# Side-chain swaps in an antibody Fv against ribosomal protein bL9

The target was bL9, a protein of the large ribosomal subunit, from Atribacterota. The site lay in the C-terminal half of the sequence shown, on a surface of strands and loops that mixed acidic, polar and hydrophobic side chains.

Target sequence: MQLILLQKVENLGDEGDVIEVKEGYARNYLLPKKLAIKATKGSLTQIDILKRKKKQREEKELDAIRQLQKKVDGLRLEFNRKAGEKGKLYGSVTSKEIADKIGEILELELDRKFIDLPEPIKDLGETEVKLHFGKGIYGSVQVQIIPEESVQPDVSKEVKES

Starting Fv: VH: EVQLVESGPALVKPTQTLTLTCSFSGFSLSTSGIIVSWIRQPPGKALEWLALILSLKDGDYITYSSSLKTRLTISKDTSKSQVVLTMTNMDPVDTATYYCARNTWRGESFVIVLGLWGRGTLVTVSS VL: QPVLTQPPSASGTPGQRVTISCSGSSSNIGRNFVSWYQQVPGTAPKLLIYGNNNRPSGVPDRFSGSKSATSASLAISGLQSEDEADYYCAAADRSLGFARVFGGGTKLTVL

Modelled complex:
């Protein structure tokens, strides 16, 4: 039985694809759940409309991602943190905190899933943090973790001052 | 115009303490976020980072090379526009040109880099 | 031993393209921006490339940088006799805060 998919179905295809499936799978799952329609002479003339709508939606999503990438790429994110021995933080800077800082700067909500940070940052200094926006679109931010001012307990400084 | 100039003895005997001064103009260490580093280069060899001082409003953050930590002291004198490096127990292998360098930092898009270097001062350790 | 690995030498003739590699680790190049320094013999190092691929004002556009994973590369196109110098890569390291680790340097000869 030939069907036209109304949305992406894993292992079958994408919205607007014409597929061949066994009649039982079509009649008991794809058709009742409105995941597909029968590929009739009438519905095949509608395939260009479905493909055009799919293309328009994909272009709009891609444009939104590109605009987001332009706003995020190159941002400098400054964090002030308490640090102890050898510049180790008492806590860390997480992908959530990075996403929240970006969102604060851009006045939007940024999903932490875009932040490519396998482990939280636990050291003072500089880190290039990459973002993956999907669709092969990438960006990066400069994360700078600076010692919190008015903090005295650098062990090396404390020893040298005595 | 921003400048850094290293000064100190050209000749040091083994076991003596070396004191190097980085004198600067055109910027102030009272500004938070300034980093001054000391780097050395033995003749014909690679650059080696020694120490840095990150100037903070309420104090400083100091880092030393782990292999040389017990021999190094870095400090600042804001009123004299100077950063001072002291290295104890000098040995002939410490013969090198010693540089001070300052970070440069450009707004939202840049990392901190060593954008400004002094001309260097050669220190020879020999009996 | 320098933390970052560079070839000790490179050479080319005027007009050629030359590349200089810099190999590091996940704790330095893999997590941090790379900078490159040019040192003409007898002079202090000069910043050549920062932020992986950016040129400071006054650096010709025939100099370019790139970074991939834990390695970086400096490329010089249209090689000129005044490009004969030592070239050093540098990056921050995760364990060293604001300090830079350097490559061993590459002596570039223009034939």
């Amino acid at each position: 039985m030939q069907l036209i998919l109304l949305q992406k179905v894993e292992n079958l295809g994408d919205e607007g694809d014409v597929i061949e499936v066994k009649e039982g799978y079509a009649r008991n799952y794809l058709l009742p759940k409105k995941l597909a329609i029968k590929a009739t002479k009438g519905s095949l003339t509608q395939i260009d409309i479905l493909k055009r709508k799919k293309k328009q939606r994909e272009e709009k999503e891609l444009d939104a991602i590109r605009q987001l990438q332009k706003k995020v790429d190159g941002l400098r994110l400054e964090f002030n943190r308490k640090a102890g021995e050898k510049g180790k933080l008492y806590g860390s800077v997480t992908s959530k905190e990075i996403a929240d800082k970006i969102g604060e700067i851009l006045e939007l909500e940024l999903d932490r899933k875009f932040i490519d940070l396998p482990e939280p940052i636990k050291d003072l200094g500089e880190t290039e943090v990459k973002l993956h926006f999907g669709k092969g679109i990438y960006g990066s931010v400069q994360v700078q973790i600076i010692p919190e001012e008015s903090v005295q307990p650098d062990v090396s400084k404390e020893v040298k001052e005595s | 115009e921003v400048q850094l100039v290293e000064s100190g003895p050209a000749l040091v005997k083994p076991t003596q303490t070396l004191t190097l001064t980085c004198s600067f103009s055109g910027f102030s260490l009272s500004t938070s976020g300034i980093i001054v580093s000391w780097i050395r280069q033995p003749p014909g060899k690679a650059l080696e980072w020694l120490a840095l001082i990150l100037s903070l409003k309420d104090g400083d953050y100091i880092t030393y090379s782990s292999s040389l930590k017990t021999r190094l002291t870095i400090s600042k004198d804001t009123s004299k526009s100077q950063v001072v490096l002291t290295m104890t127990n000098m040995d002939p292998v410490d013969t090198a040109t010693y540089y001070c360098a300052r970070n440069t930092w450009r707004g939202e898009s840049f990392v901190i880099v060593l954008g400004l270097w002094g001309r260097g001062t050669l220190v020879t350790v020999s009996s | 031993q320098p933390v970052l690995t560079q070839p000790p030498s490179a050479s080319g003739t005027p007009g050629q393209r030359v590349t200089i590699s810099c190999s590091g680790s996940s704790s330095n190049i893999g997590r941090n921006f790379v900078s490159w320094y040019q040192q003409v013999p007898g002079t202090a190092p000069k910043l050549l490339i920062y932020g992986n691929n950016n040129r400071p004002s006054g650096v010709p556009d025939r100099f370019s940088g790139s970074k991939s994973a834990t390695s970086a590369s400096l490329a010089i196109s249209g090689l000129q006799s005044e490009d004969e110098a030592d070239y050093y890569c540098a990056a921050a390291d995760r364990s060293l805060g604001f300090a830079r680790v350097f490559g061993g340097g590459t002596k570039l000869t223009v034939l």

All structures and binding effects here came from computation, not from measurement. Numbering runs sequentially along each chain rather than by an antibody scheme. Binder residues are marked VH or VL, and unmarked residues belong to the target.

At the start, VL K67, VL R94 and VL R100 formed salt bridges with target E128, D123 and E126, respectively. VL F33 lay against E128 and Q142, and VL F98 covered G125, I146 and P147. CDR-H3 met R76, Q142 and Q144, while CDR-H2 sat around P147.

## Variant 1: VH S109->K and VH I112->W

With VH S109->K and VH I112->W in place, predicted binding was stronger than for the starting design. In CDR-H3, the isoleucine had rested against Q144, and the larger tryptophan reached I146 as well. The lysine, like the serine, only grazed G74. Extra hydrophobic burial may have helped, but neither swap was tested alone. Both were carried forward.

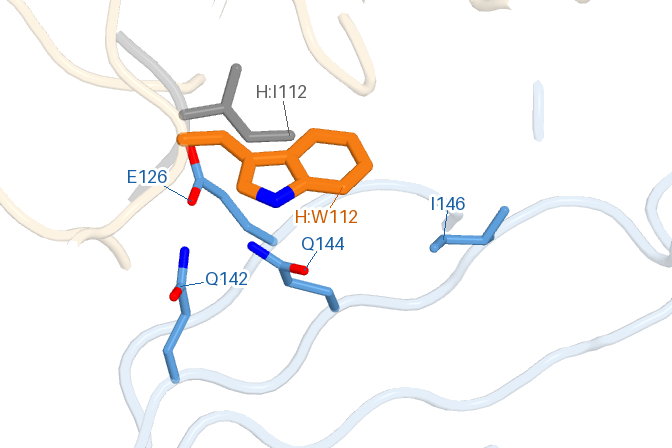
VH I112->W with target E126, Q142, Q144 and I146, showing the old side chain in gray, the new one in orange and target residues in blue. Each close-up shows one of several predicted models, with close polar atoms joined by dashes; a bond that most other predictions lack is treated as absent in the text.

## Variant 2: VH D58->K, VH F110->W, VH V111->L and VH W112->I

These four swaps made the modelled binder stickier than variant 1. Where VH F110 had just brushed Q142, the tryptophan lay against Q144 and I146, and its backbone hydrogen-bonded to R76 and Q144. The restored VH I112 met E126, while VH L111 held Q142 more loosely than the valine had.

In CDR-H2, VH K58 sat lightly beside E149 and S150, where a positive charge plausibly suited the glutamate. The VH D60 backbone gained a hydrogen bond to S150, though VL R100 lost its salt bridge. No single swap could be credited, and all four were kept.

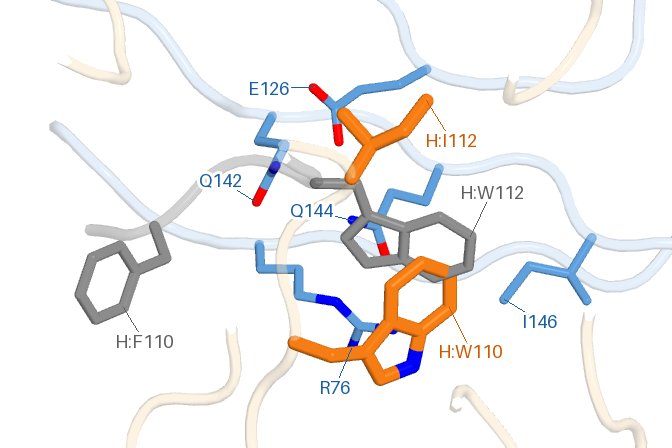
VH W112->I and VH F110->W with target R76, E126, Q142, Q144 and I146.

## Variant 3: VH S55->L, VL F33->G, VL G97->S and VL F98->K

Against the target, this form was predicted to perform far worse than the best design so far, variant 2. It could not be placed reliably, so only the old contacts offered clues. VL F33 had covered E128, V141 and Q142, and VL F98 had covered G125 and P147, whereas the other two positions had made little or no contact. Losing both aromatic rings was the likeliest cause.

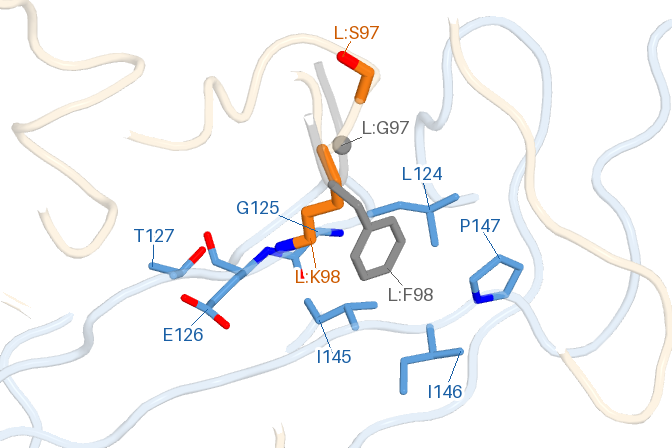
VL F98->K and VL G97->S laid onto the earlier design's pose, with target L124, G125, E126, I146 and P147.

## Variant 4: VL G97->S

With only VL G97->S in place, computed binding was about the same as for variant 2. The CDR-L3 glycine had skimmed L124 through E126, and the serine pressed against L124 and hydrogen-bonded to its backbone. However, the pose shifted and VH D60 lost its bond to S150, so the changes may have cancelled out. The glycine stayed.

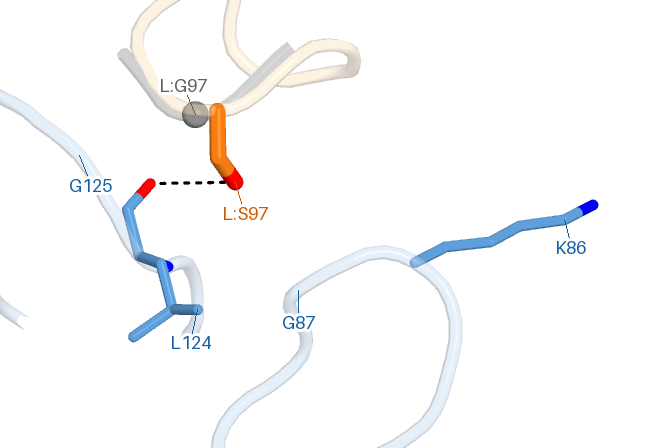
VL G97->S with target K86, G87, L124 and G125.

## Variant 5: VL N32->Y and VL F33->K

This pair of CDR-L1 swaps left the binder far less sticky than variant 2 in the prediction, with no trustworthy pose. The tyrosine added bulk where asparagine had lightly touched E126 through E128. The lysine might have seemed a match for E128, but it probably could not replace a flat ring spanning that residue, V141 and Q142. Neither swap was kept.

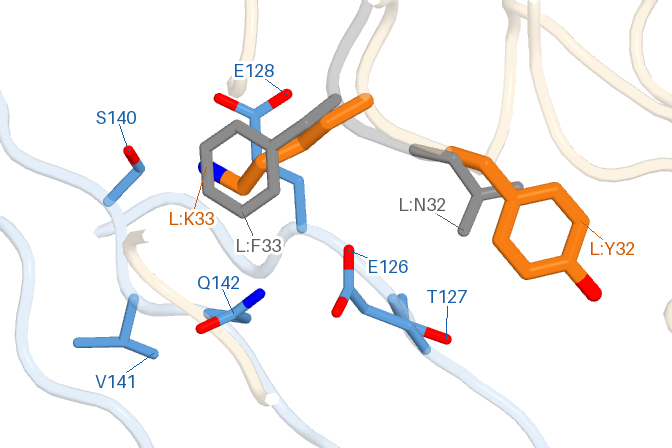
VL F33->K and VL N32->Y laid onto the earlier design's pose, with target E126 to E128 and S140 to Q142.

## Variant 6: VH G59->A, VH I112->Y, VL R31->I and VL G97->L

This form was predicted to fare far worse than variant 2 and was dropped. Its placement was too uncertain to give new contacts. Previously, VH I112 had leaned on E126, and VL R31 had shared a backbone-to-backbone hydrogen bond with E128. VH G59 had sat near S150, and VL G97 near L124 through E126. Crowding or altered loop shapes could have been responsible, but no one swap could be blamed.

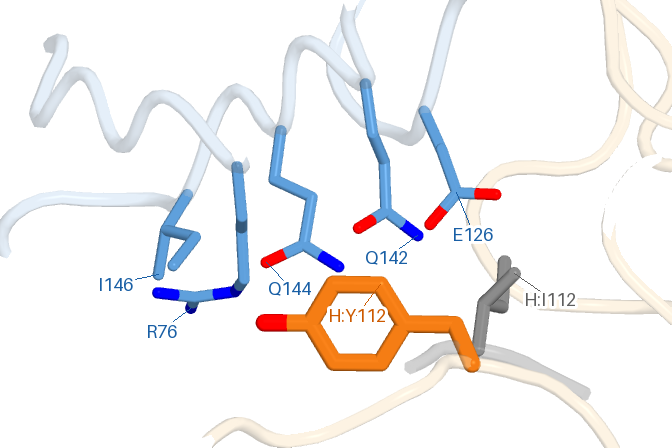
VH I112->Y laid onto the earlier design's pose, with target R76, E126, Q142, Q144 and I146.

## Variant 7: VH W110->Q

With VH W110->Q in place, predicted binding was stronger than for variant 2. The glutamine itself did little, only brushing R76 and Q142, and the tryptophan's backbone hydrogen bonds and its contacts with Q144 and I146 were gone.

The pose shifted, however. VH K109 gained hydrogen bonds to the backbone of K70 and K71, at the end of a helix where exposed carbonyls suit a lysine. VH W105 settled against R76, and VH I112 left E126 for R76, Q142 and Q144, while VH D60 lost its bond to S150. Removing the bulky ring seemingly let the rest of CDR-H3 seat better. This became the best design so far.

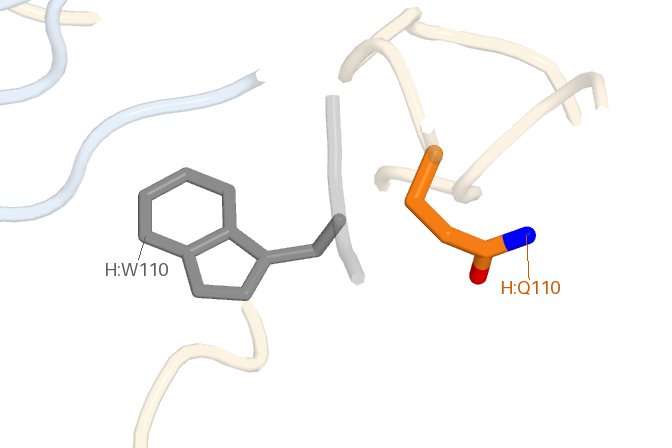
VH W110->Q with the old binder laid onto the new pose and no target residue close enough to be drawn.

## Variant 8: VH L111->V, VH I112->W, VH G115->D and VL F33->G

Together, these swaps rendered the modelled binder far less sticky than variant 7, and it took a different pose. VH positions 111 and 112 left the surface around Q142 for Q152 and E149, respectively. VL G33 merely grazed Q152, whereas the phenylalanine had covered E128 and S140 through Q142. VH position 115 made no lasting contact either way. The Fv appeared to have lost its hold on the strands, and the set was discarded.

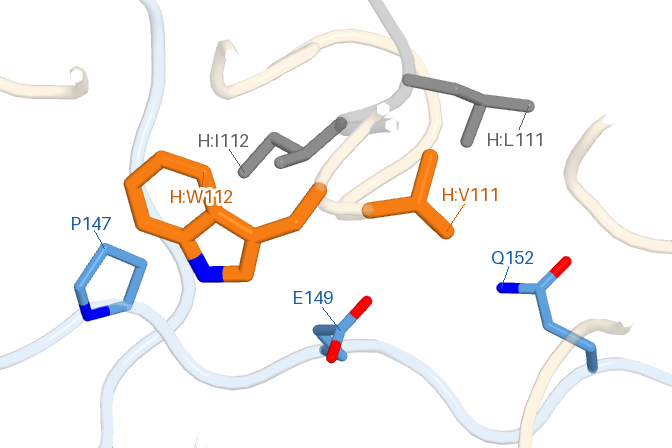
VH I112->W and VH L111->V with the old binder laid onto the new pose, beside target P147, E149 and Q152.

## Variant 9: VH L111->V

Against the target, the VH L111->V form performed worse than variant 7 in the prediction. Leucine had spanned G74 and Q142, while the shorter valine hardly reached Q142. Nearby, VH K109 lost its bond to the K71 backbone and its contact with L75, and VL F33 lost S140. New contacts with E126 from VH I112 and VL F98 evidently did not compensate. Leucine was retained, and its extra reach probably helped seat the loop.

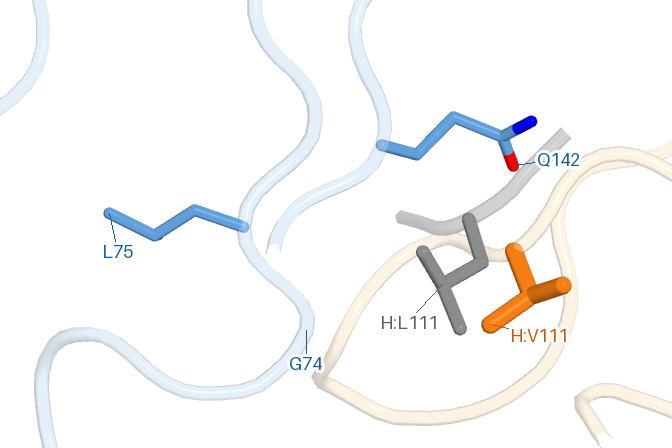
VH L111->V with target G74, L75 and Q142.

## Variant 10: VH K109->S, VH I112->W, VL F33->G and VL R94->K

With these four swaps in place, computed binding was far weaker than for variant 7. The serine lost the lysine's hydrogen bonds to the backbone of K70, K71 and D73, and the glycine kept only a faint touch on E128. VL K94 still met D123, but without the arginine's salt bridge.

In the shifted pose, VH W112 lay against E126, Q144 and I146 and lacked the isoleucine's backbone bond to Q142. VH L111 moved to R76 as VH W105 left it, and the VH Q110 backbone gained a bond to Q144. Several losses probably added up, and nothing was carried forward.

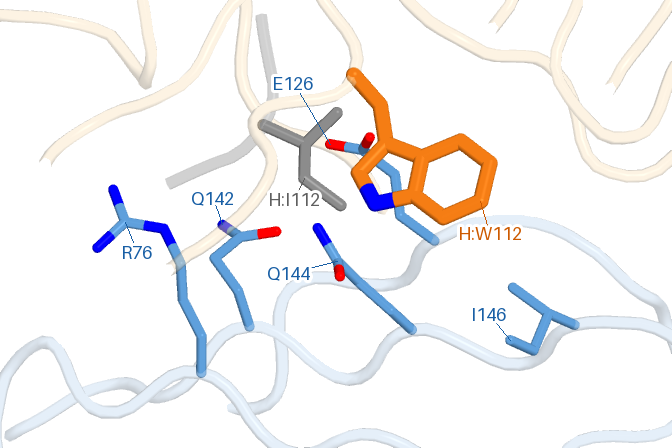
VH I112->W with target R76, E126, Q142, Q144 and I146.

## Variant 11: VH L56->H, VH D60->Q, VH I112->L and VL R94->N

This set was predicted to make the binder far less sticky than variant 7. The histidine kept the leucine's contact with P147 and added E148 and E149, while VH Q60 lost a slight touch on V151. VH L112 retained the backbone bond to Q142 but not the isoleucine's fit against R76, Q142 and Q144. VL N94 traded the D123 salt bridge for hydrogen bonds to T127 and the E126 backbone.

Elsewhere, VH K109 gained a backbone bond with R76, and VL F98 came off P147. The lost packing and charge pairing may have outweighed the new polar contacts. The set was dropped.

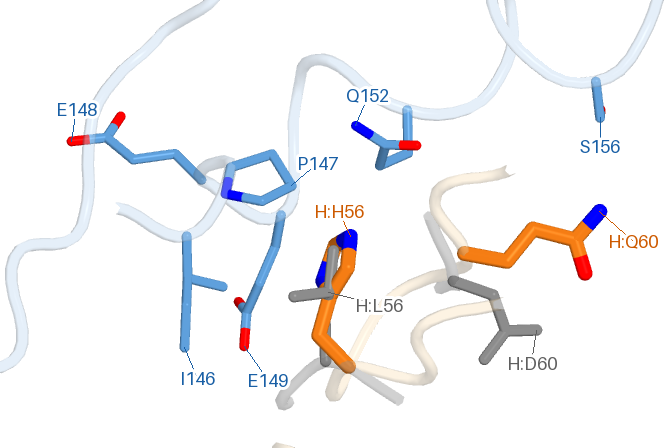
VH L56->H and VH D60->Q with target I146 to E149, Q152 and S156.

## Variant 12: VH K109->S, VH L111->V, VH I112->W and VL F33->G

In the modelling, this form did far worse than variant 7 and found no dependable pose. The swaps removed the lysine that bonded to the helix end, along with the leucine, isoleucine and phenylalanine surrounding Q142. Disturbing both patches at once probably left too little to position the Fv. None was kept.

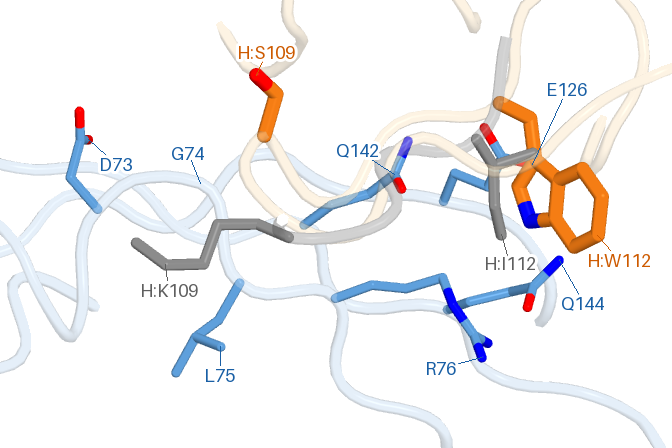
VH I112->W and VH K109->S laid onto the earlier design's pose, with target D73 to R76, E126, Q142 and Q144.

## Variant 13: VH K57->R

With VH K57->R in place, expected binding was on a par with variant 7. The CDR-H2 lysine had rested against E149, whereas the arginine made no persistent contact. That suggested the contact mattered little, at least while the positive charge was preserved. The lysine stayed.

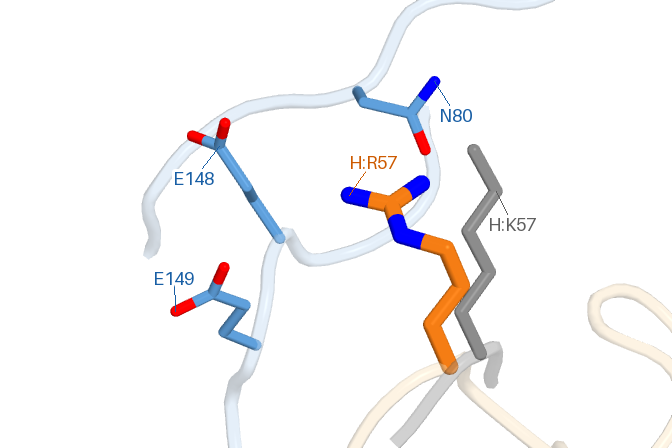
VH K57->R with target N80, E148 and E149.

## Variant 14: VL N32->H

VL N32->H made the modelled binder less sticky than variant 7. The asparagine had only skimmed E126 through E128, and the histidine added a hydrogen bond to the E126 backbone. But the pose shifted, pulling VH W105 off R76 and loosening VH I112 against Q142 and VL F98 against L124. Accommodating the ring apparently cost more than the bond returned, so asparagine was retained.

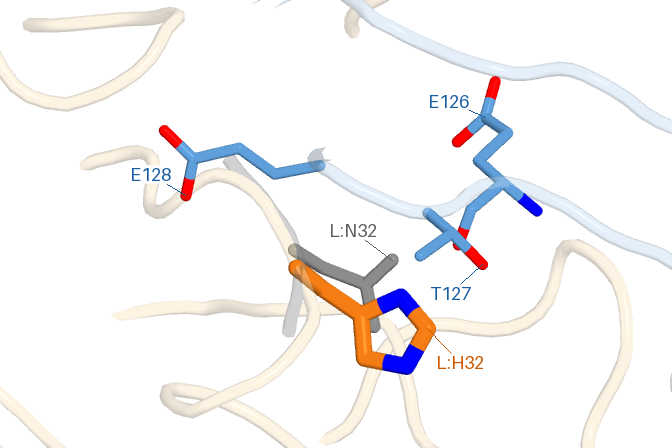
VL N32->H with target E126, T127 and E128.

## Variant 15: VL F33->L

Against the target, the VL F33->L form was predicted to perform far worse than variant 7. The phenylalanine had spread across E128, S140, V141 and Q142, but leucine reached only Q142. VH L111 also lost G74 and Q142, and VH I112 lost its backbone bond to Q142. Hydrophobicity alone seemed insufficient, as the broad ring appeared both to cover the strands and to help position CDR-H3. The swap was not kept.

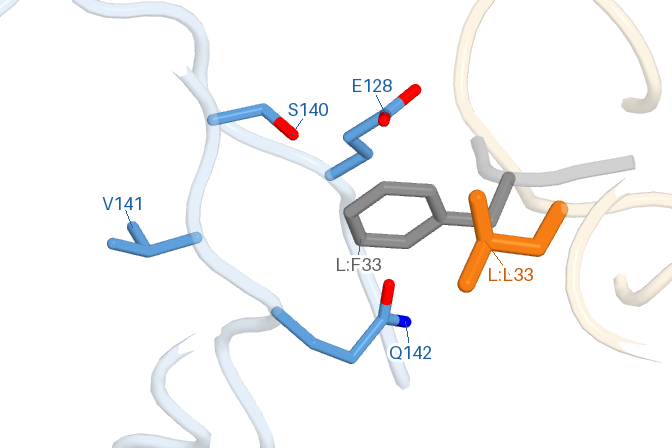
VL F33->L with target E128, S140, V141 and Q142.

## The best design and what the target wanted

Variant 7 was the best overall, with far better predicted binding than the start and a moderately confident modelled interface. Its net swaps were VH D58->K, VH S109->K, VH F110->Q and VH V111->L.

Final Fv: VH: EVQLVESGPALVKPTQTLTLTCSFSGFSLSTSGIIVSWIRQPPGKALEWLALILSLKKGDYITYSSSLKTRLTISKDTSKSQVVLTMTNMDPVDTATYYCARNTWRGEKQLIVLGLWGRGTLVTVSS VL: QPVLTQPPSASGTPGQRVTISCSGSSSNIGRNFVSWYQQVPGTAPKLLIYGNNNRPSGVPDRFSGSKSATSASLAISGLQSEDEADYYCAAADRSLGFARVFGGGTKLTVL

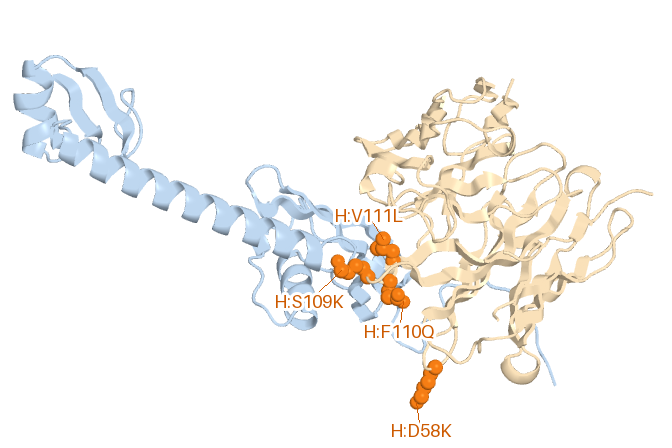
The whole final complex, with the target in pale blue, the binder in pale orange and side chains that differ from the start as orange spheres.

The predictions favored close packing around target Q142. The clearest preference was for phenylalanine at VL 33, since every variant that replaced it fared far worse. Leucine beat valine at VH 111, and glutamine beat tryptophan at VH 110. The best model also used isoleucine at VH 112 against the strands, lysine at VH 109 at the helix end and tryptophan at VH 105 against R76, though none of these was tested alone.

Around that core, the favored design kept positive side chains at VL 67, VL 94 and VL 100 opposite E128, D123 and E126, with CDR-H2 lysines near E149. VL F98, VH L56 and VH Y61 covered the hydrophobic patch around P147. These roles rested on modelled contacts and, for some, on combined swaps.

The predictions argued against removing the VL F33 ring, shortening VH L111, or putting bulky rings at VH 110 or VL 32. They also gave no reward for an extra hydrogen bond when it came with a shift that loosened the rest of the interface.